Antibody variants against SdhE

The target is the FAD assembly factor SdhE from Betaproteobacteria.

Target sequence: MTAYDPIELKRIRWRSRRGLLELDLVLEKFFAGPFDQLAPAQIDAYRRLLDLPDTDFLDVVNGKADLDDSELMAIVAILRSL

Starting antibody Fv: VH: QVQLQESGPGLVKPSETLSLTCTVSGFSVSGYILHWVRQAPGKGLEWLGVIFVTGSTDYNTPFTSRLTISVDTSKNQFSLKLSSVTAADTAVYYCARAEHRAFDHWGQGTLVTVSS VL: EIVLTQSPDFQSVTPKEKVTITCRASQSVENDLHWYQQKPDQSPKLLIKHASTLQSGIPSRFSGSGSGTDFTLTINSLEAEDAATYYCQQYDESPITFGQGTKLEIK

Computed backbone of the complex, before any changes:
Amino acid sequence: MTAYDPIELKRIRWRSRRGLLELDLVLEKFFAGPFDQLAPAQIDAYRRLLDLPDTDFLDVVNGKADLDDSELMAIVAILRSL
Amino acid sequence: QVQLQESGPGLVKPSETLSLTCTVSGFSVSGYILHWVRQAPGKGLEWLGVIFVTGSTDYNTPFTSRLTISVDTSKNQFSLKLSSVTAADTAVYYCARAEHRAFDHWGQGTLVTVSS
Amino acid sequence: EIVLTQSPDFQSVTPKEKVTITCRASQSVENDLHWYQQKPDQSPKLLIKHASTLQSGIPSRFSGSGSGTDFTLTINSLEAEDAATYYCQQYDESPITFGQGTKLEIK
Repeated sequence: MTAYDPIELKRIRWRSRRGLLELDLVLEKFFAGPFDQLAPAQIDAYRRLLDLPDTDFLDVVNGKADLDDSELMAIVAILRSL
Repeated sequence: QVQLQESGPGLVKPSETLSLTCTVSGFSVSGYILHWVRQAPGKGLEWLGVIFVTGSTDYNTPFTSRLTISVDTSKNQFSLKLSSVTAADTAVYYCARAEHRAFDHWGQGTLVTVSS
Repeated sequence: EIVLTQSPDFQSVTPKEKVTITCRASQSVENDLHWYQQKPDQSPKLLIKHASTLQSGIPSRFSGSGSGTDFTLTINSLEAEDAATYYCQQYDESPITFGQGTKLEIK
């Protein structure tokens, strides 16, 4: 991850603690390995997912809703696999 | 009603451990992000740390070696332990619940005085 | 660490007048800026969340605006019960930080 700002990575990790247990458990698995494999553009897409309200984010992760954005849905596919 | 209530000794001797419990009602401690905040007499608010719904914690830098925040889901409580206290740790201690990144409910606060 | 600087530190105000309190962050906190009211010997009470969203149960004379680094809390028609200390707080980055506070007193 040679091109991504370390301060922004810390902020992304902080903002990923949402307060819904089911969601936060998925996100912990994501940070345990898969997040480190993302290219910078994919990190930017994940950062945009963090703008969702907590319950919408959980619904998307659980497959109850899709987003109309292919870059976001690529990350969502990873999250749904966890 | 959502309620949070701090409890613990009001007087602690220097070098000892300050121990407080926050008892909550109207919600489960396992479902919310929970914080400790303190306020020295006549001063502003200082964030101490947080326990997340997963049980992980994050502590403000000055407290990383001395602070432990824990949860007891069976009692619907969460706790603060601050070791090696000095007079500088004299403050009103608040527990608070976060919802959507804002502290929507606070305990009434409990004054802890550190004195010989 | 994000420093929040409030202005003014203190203001003596007349009932029914408009009051404006500002909060400046040392770096962008986007909209992750919240306002609390604290009356003497009481715990803080959430007024405004996410820069501009009024908390349930808070009178409509309170409003918030701003994003990024510059934020404003407004009380449009001050009432005597609004005498308190007001704090801004950011949740965008650990450690969570508060402004130094703005004390409002009634003339």

The structures and binding effects we discuss may be plausible, but all are computed, and none is measured.

We begin with light-chain E30→R in CDR-L1, numbering each chain sequentially. The glutamate forms a salt bridge with target R15 but lies near the negative target D51. This candidate comes out ahead in the prediction and becomes the working design. Arginine reverses the arrangement, pairing with D51 and resting against R15 despite their shared charge, while light-chain Q27 and E93 gain contacts with target R11. Apparently D51 is the more useful charge partner here.

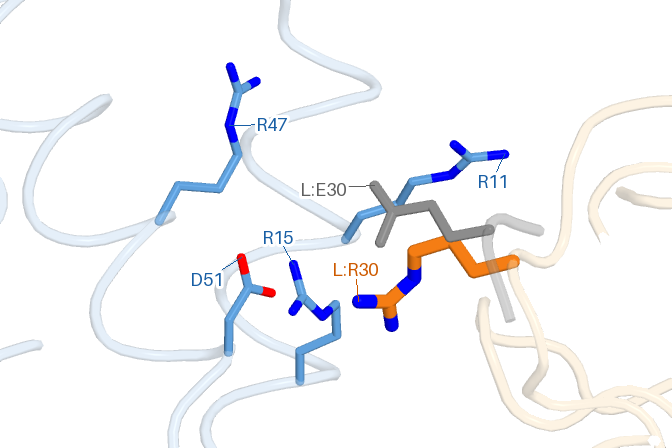
Light-chain E30→R, with the old side chain gray, the new one orange, and target R11, R15, R47 and D51 blue. In every panel, a dashed line is a polar contact in that particular model; the description keeps to bonds found in a majority of the models.

Next is heavy-chain F52→N in CDR-H2, where the phenyl ring lies against target W14 and R17. The prediction hardly moves, so phenylalanine stays. Asparagine loses W14, keeps R17 and hydrogen-bonds to target D24, while heavy-chain I33 and D58 pick up contacts with R17. These gains may offset the lost aromatic packing.

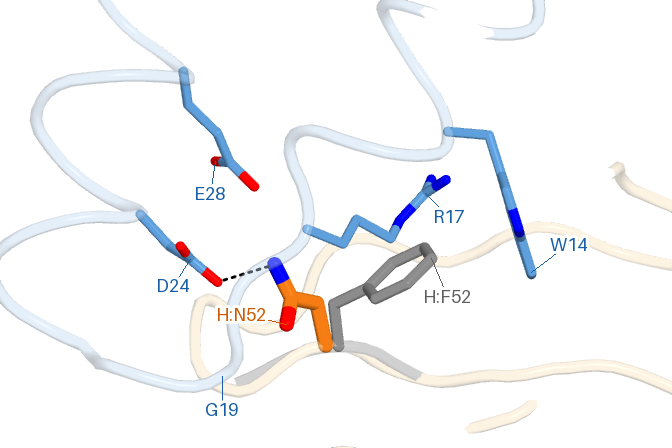
Heavy-chain F52→N, with target W14, R17 and D24.

In the same loop, heavy-chain D58→E lengthens an acidic side chain that touches target W14. The replacement is expected to help, and we carry it forward. Glutamate still touches W14 and adds a salt bridge with target R17, probably because its extra methylene improves its reach.

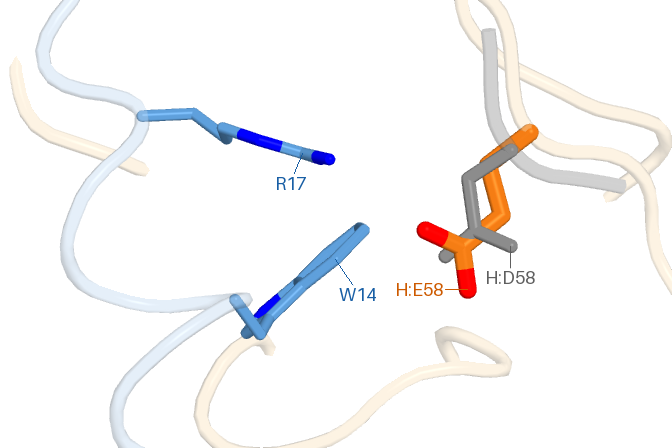
Heavy-chain D58→E beside target W14 and R17.

Light-chain R30→W replaces the arginine that lies against target R15 and pairs with target D51. By the model, this candidate is less likely to bind than the working design. Tryptophan finds no lasting contact, suggesting that bulk cannot stand in for a charge pair here.

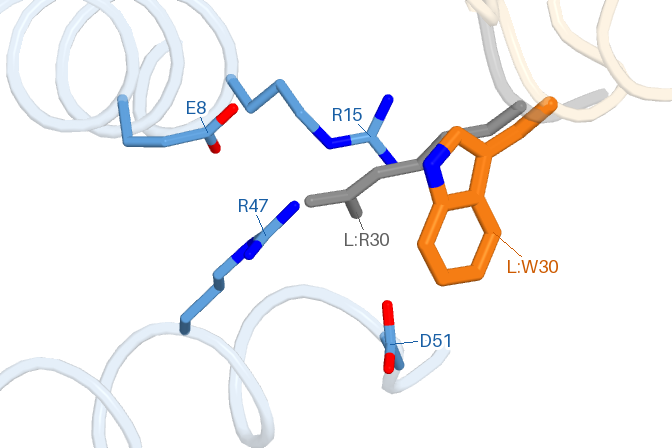
Light-chain R30→W, with target R15, R47 and D51.

In CDR-L3, light-chain S94→A changes a serine that touches target W14 and makes a backbone hydrogen bond with target K10. Predicted binding is about the same, and we keep serine. Alanine retains the W14 contact without the hydrogen bond, so that bond seems to contribute little.

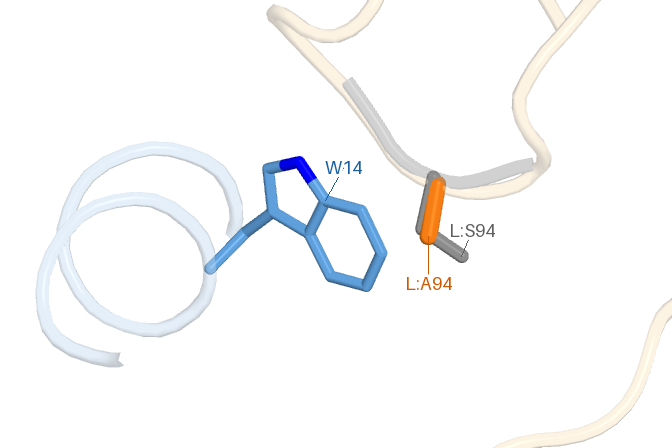
Light-chain S94→A next to target W14.

Heavy-chain F52→S puts a small polar group in place of the ring against target W14 and R17. This is expected to hurt. Serine only grazes R17, and although heavy-chain R101 gains a salt bridge with target D54, light-chain S28 and D92 lose their bonds to target R11. Serine is probably too short to make up for the ring.

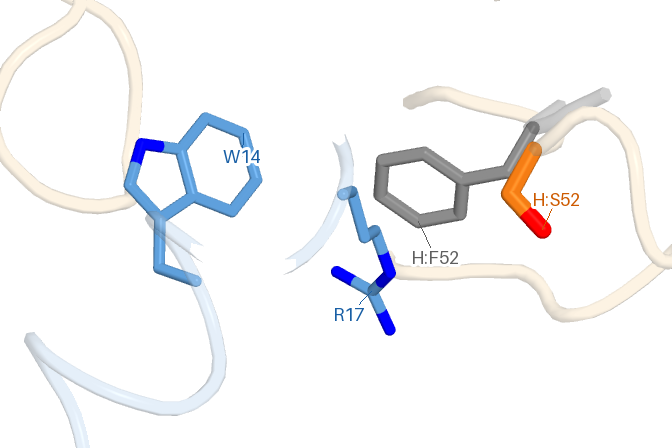
Heavy-chain F52→S, with target W14 and R17.

Heavy-chain F52→Q exchanges that same ring, with its contacts to target W14 and R17, for a flexible amide. The candidate falls behind in the prediction. Glutamine holds only R17 and lacks the bond that asparagine makes to target D24, so the loss of W14 appears to go uncompensated.

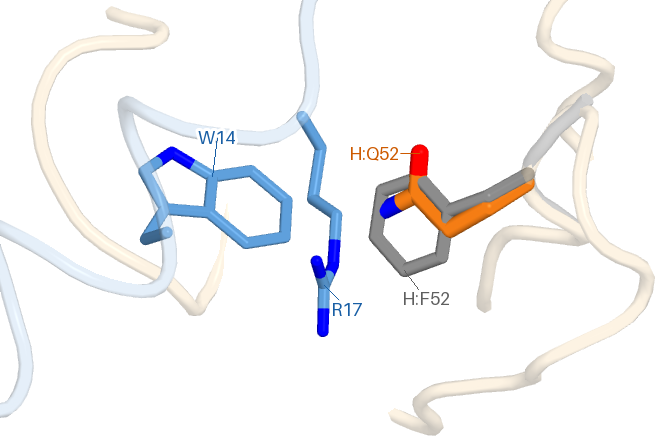
Heavy-chain F52→Q, with target W14 and R17.

Now consider heavy-chain R101→G in CDR-H3, where the arginine has no persistent contact with the target. The model makes this candidate less likely to bind. Glycine has no such contact either, so the contacts do not explain the result; a floppier loop is one possibility.

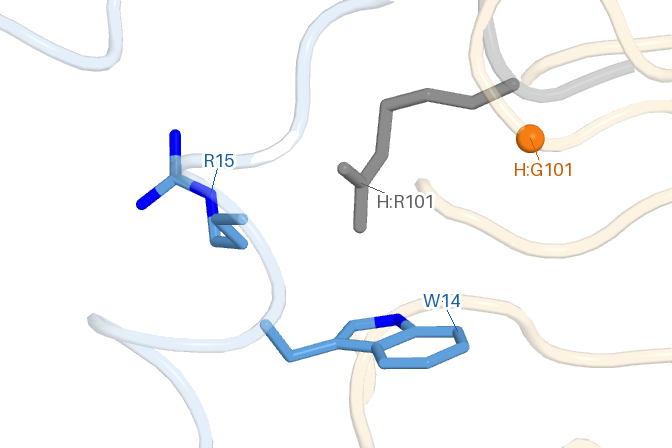
Heavy-chain R101→G, shown with target W14 and R15.

Light-chain E93→D shortens a CDR-L3 glutamate that lies along target R11 and forms a salt bridge with it. The two designs come out level in the prediction, and the working design is unchanged. Aspartate still touches R11 but pairs with target K10, which looks like an even trade.

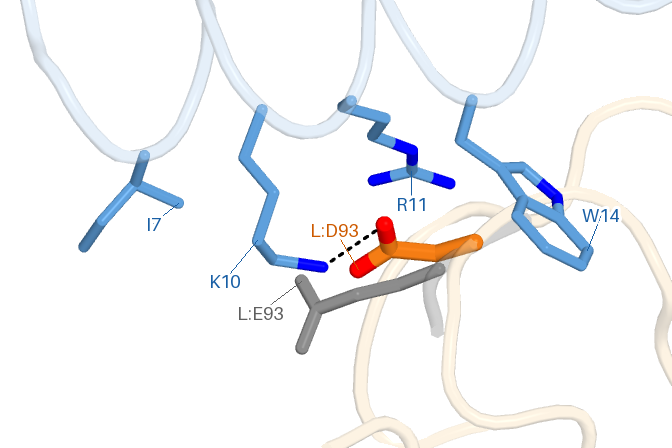
Light-chain E93→D, with target K10 and R11.

With heavy-chain E58→W, we replace the glutamate that touches target W14 and pairs with target R17. This candidate comes out far behind in the prediction. Tryptophan contacts target K10 and W14, but the salt bridge is gone. A large neutral ring probably fits poorly where an acid can offset the nearby positive charge.

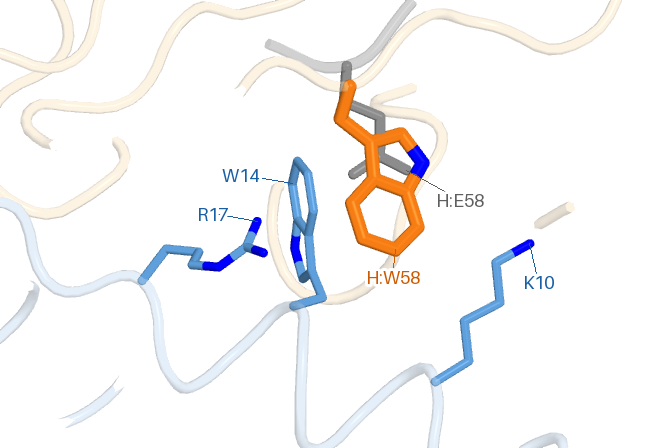
Heavy-chain E58→W among target K10, W14 and R17.

Light-chain E93→L puts a hydrophobic side chain where glutamate has both packing and a salt bridge with target R11. By the model, the candidate is more likely to bind, and it becomes the working design. Leucine lies against target K10 and R11, though light-chain S28 loses its backbone hydrogen bond with R11. Lysine and arginine have long hydrocarbon stems, and covering them may be worth more than an exposed charge pair.

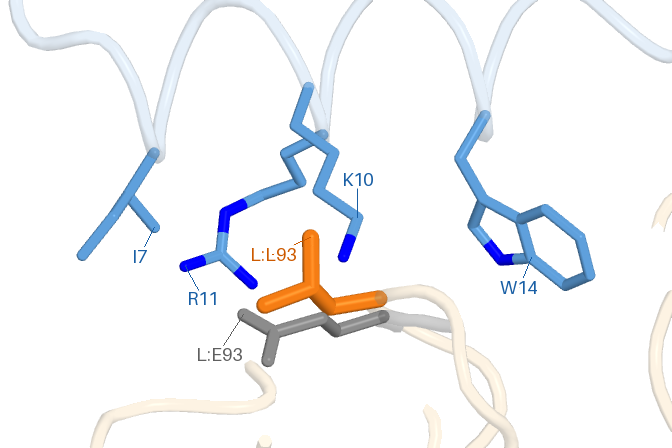
Light-chain E93→L, with target I7, K10 and R11.

Next door, light-chain S94→W enlarges the serine that touches target W14 and has a backbone hydrogen bond with target K10. The replacement is expected to hurt. Tryptophan keeps the W14 contact and loses the bond. Since alanine loses that bond without evident cost, bulk is the likelier problem.

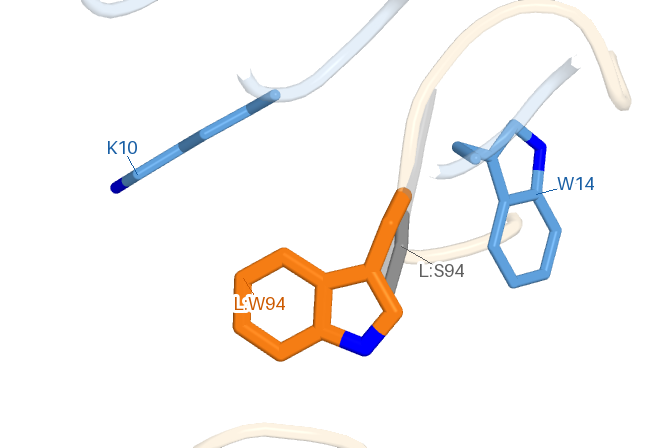
Light-chain S94→W beside target K10 and W14.

Light-chain I96→M changes another CDR-L3 residue that rests on target W14. The prediction puts this candidate behind the working design. Methionine touches W14 too, so the contacts offer no clear reason, though the stiffer, branched isoleucine may fit the ring more snugly.

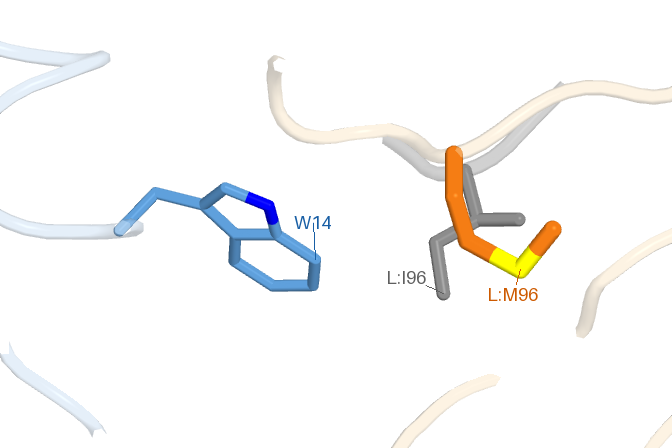
Light-chain I96→M against target W14.

Also in CDR-L3, light-chain Y91→W replaces a tyrosine that meets target W14 through packing and a backbone hydrogen bond. This candidate is much less likely to bind, by the model. Both interactions survive, but heavy-chain V50 loses its contact with W14. The larger ring may distort the pocket that the two chains form around that residue.

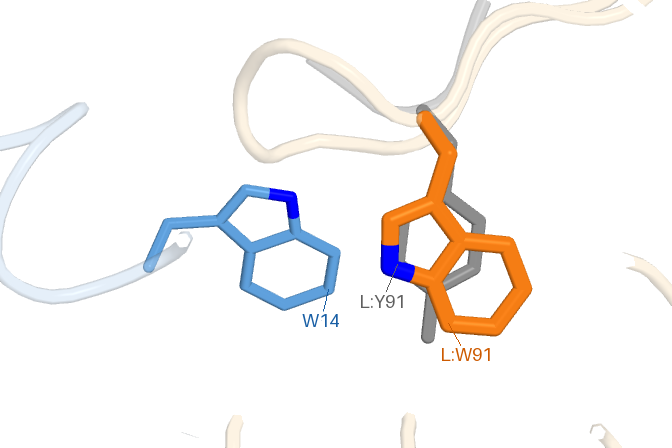
Light-chain Y91→W, with target W14.

Heavy-chain H100→E alters a CDR-H3 histidine that only brushes target D54. It is expected to make little difference, and histidine stays. Glutamate makes no stable contact, consistent with a position at the margin of the interface.

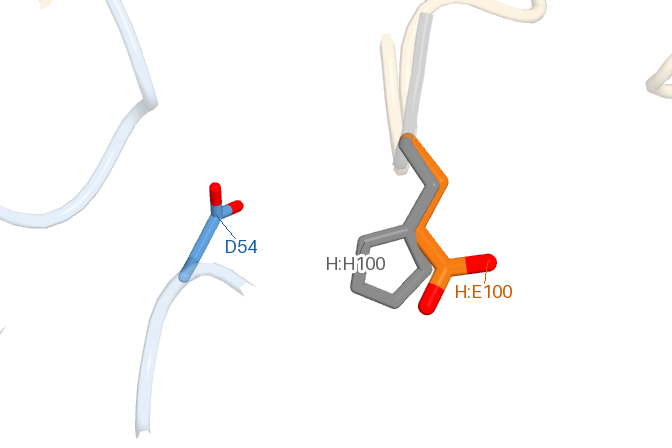
Heavy-chain H100→E, with target D54.

Heavy-chain F52→Y adds a hydroxyl to the ring lying against target W14 and R17. In the prediction, the candidate comes out behind. Tyrosine keeps R17, but both it and heavy-chain V50 lose touch with W14. Accommodating the hydroxyl may shift the ring and disturb its neighbours.

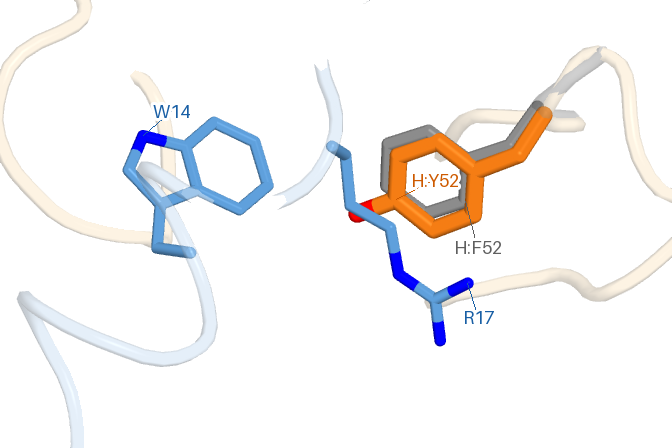
Heavy-chain F52→Y, with target W14 and R17.

In CDR-L1, light-chain S28→Y replaces a serine that now has only a glancing contact with target R11. Predicted binding is essentially unchanged, so we retain serine. The tyrosine variant makes a backbone hydrogen bond with R11, but its ring finds no packing partner and seems to add little.

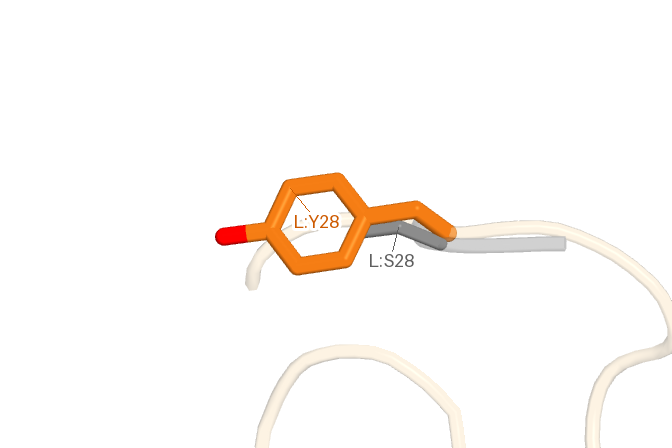
Light-chain S28→Y, with no target residue near enough to draw.

Light-chain L93→F brings an aromatic ring to the place where leucine covers target K10 and R11. This replacement is expected to hurt. Phenylalanine keeps both contacts and also reaches target I7, so lost contacts are not the explanation. Perhaps a flat, rigid ring conforms less well to this helix surface.

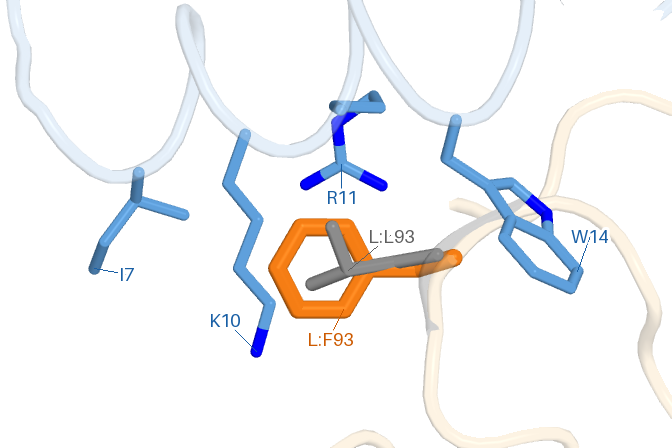
Light-chain L93→F, with target I7, K10 and R11.

The best design of the series combines heavy-chain D58→E with light-chain E30→R/E93→L, and it comes out far ahead of the start in the prediction. Its interface is modelled with confidence, although in this model heavy-chain E58 touches target W14 without the salt bridge to target R17 seen earlier.

Final sequence: VH: QVQLQESGPGLVKPSETLSLTCTVSGFSVSGYILHWVRQAPGKGLEWLGVIFVTGSTEYNTPFTSRLTISVDTSKNQFSLKLSSVTAADTAVYYCARAEHRAFDHWGQGTLVTVSS VL: EIVLTQSPDFQSVTPKEKVTITCRASQSVRNDLHWYQQKPDQSPKLLIKHASTLQSGIPSRFSGSGSGTDFTLTINSLEAEDAATYYCQQYDLSPITFGQGTKLEIK

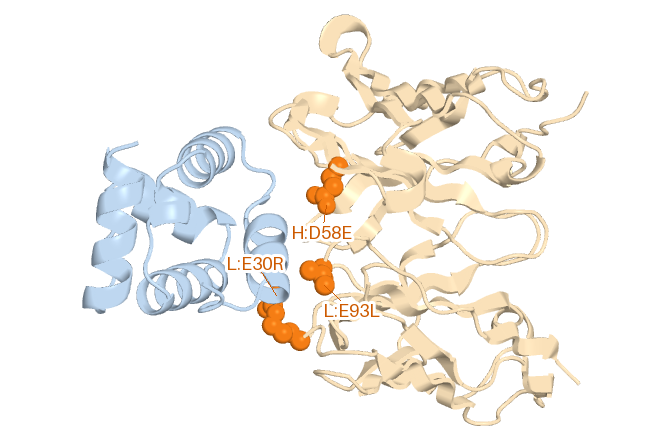
The whole final complex, with the target pale blue, the antibody pale orange, and side chains that differ from the start as orange spheres.

So what does this target want from a binder? Above all, the predictions favor a close fit around target W14, supplied by heavy-chain W47, V50, F52 and E58 and light-chain Y91, S94 and I96. They support phenylalanine at heavy-chain 52, with asparagine a tolerated alternative when heavy-chain 58 is aspartate, and they prefer the longer acid at 58. On the light chain, they favor tyrosine at 91, a small residue at 94 and isoleucine at 96.

Around that pocket, the predictions favor arginine at light-chain 30 to pair with target D51, and leucine at light-chain 93 against target K10 and R11. The best design also keeps light-chain Q27 and D92 bonded to target R11, heavy-chain T54 and S56 bonded to target E28, and heavy-chain I33 and V53 against target G19, though none of these is varied here. The changes to avoid, by the model, are tryptophan at heavy-chain 58 or light-chain 30, 91 or 94, phenylalanine at light-chain 93, glycine at heavy-chain 101, and giving up packing on target W14 without compensation.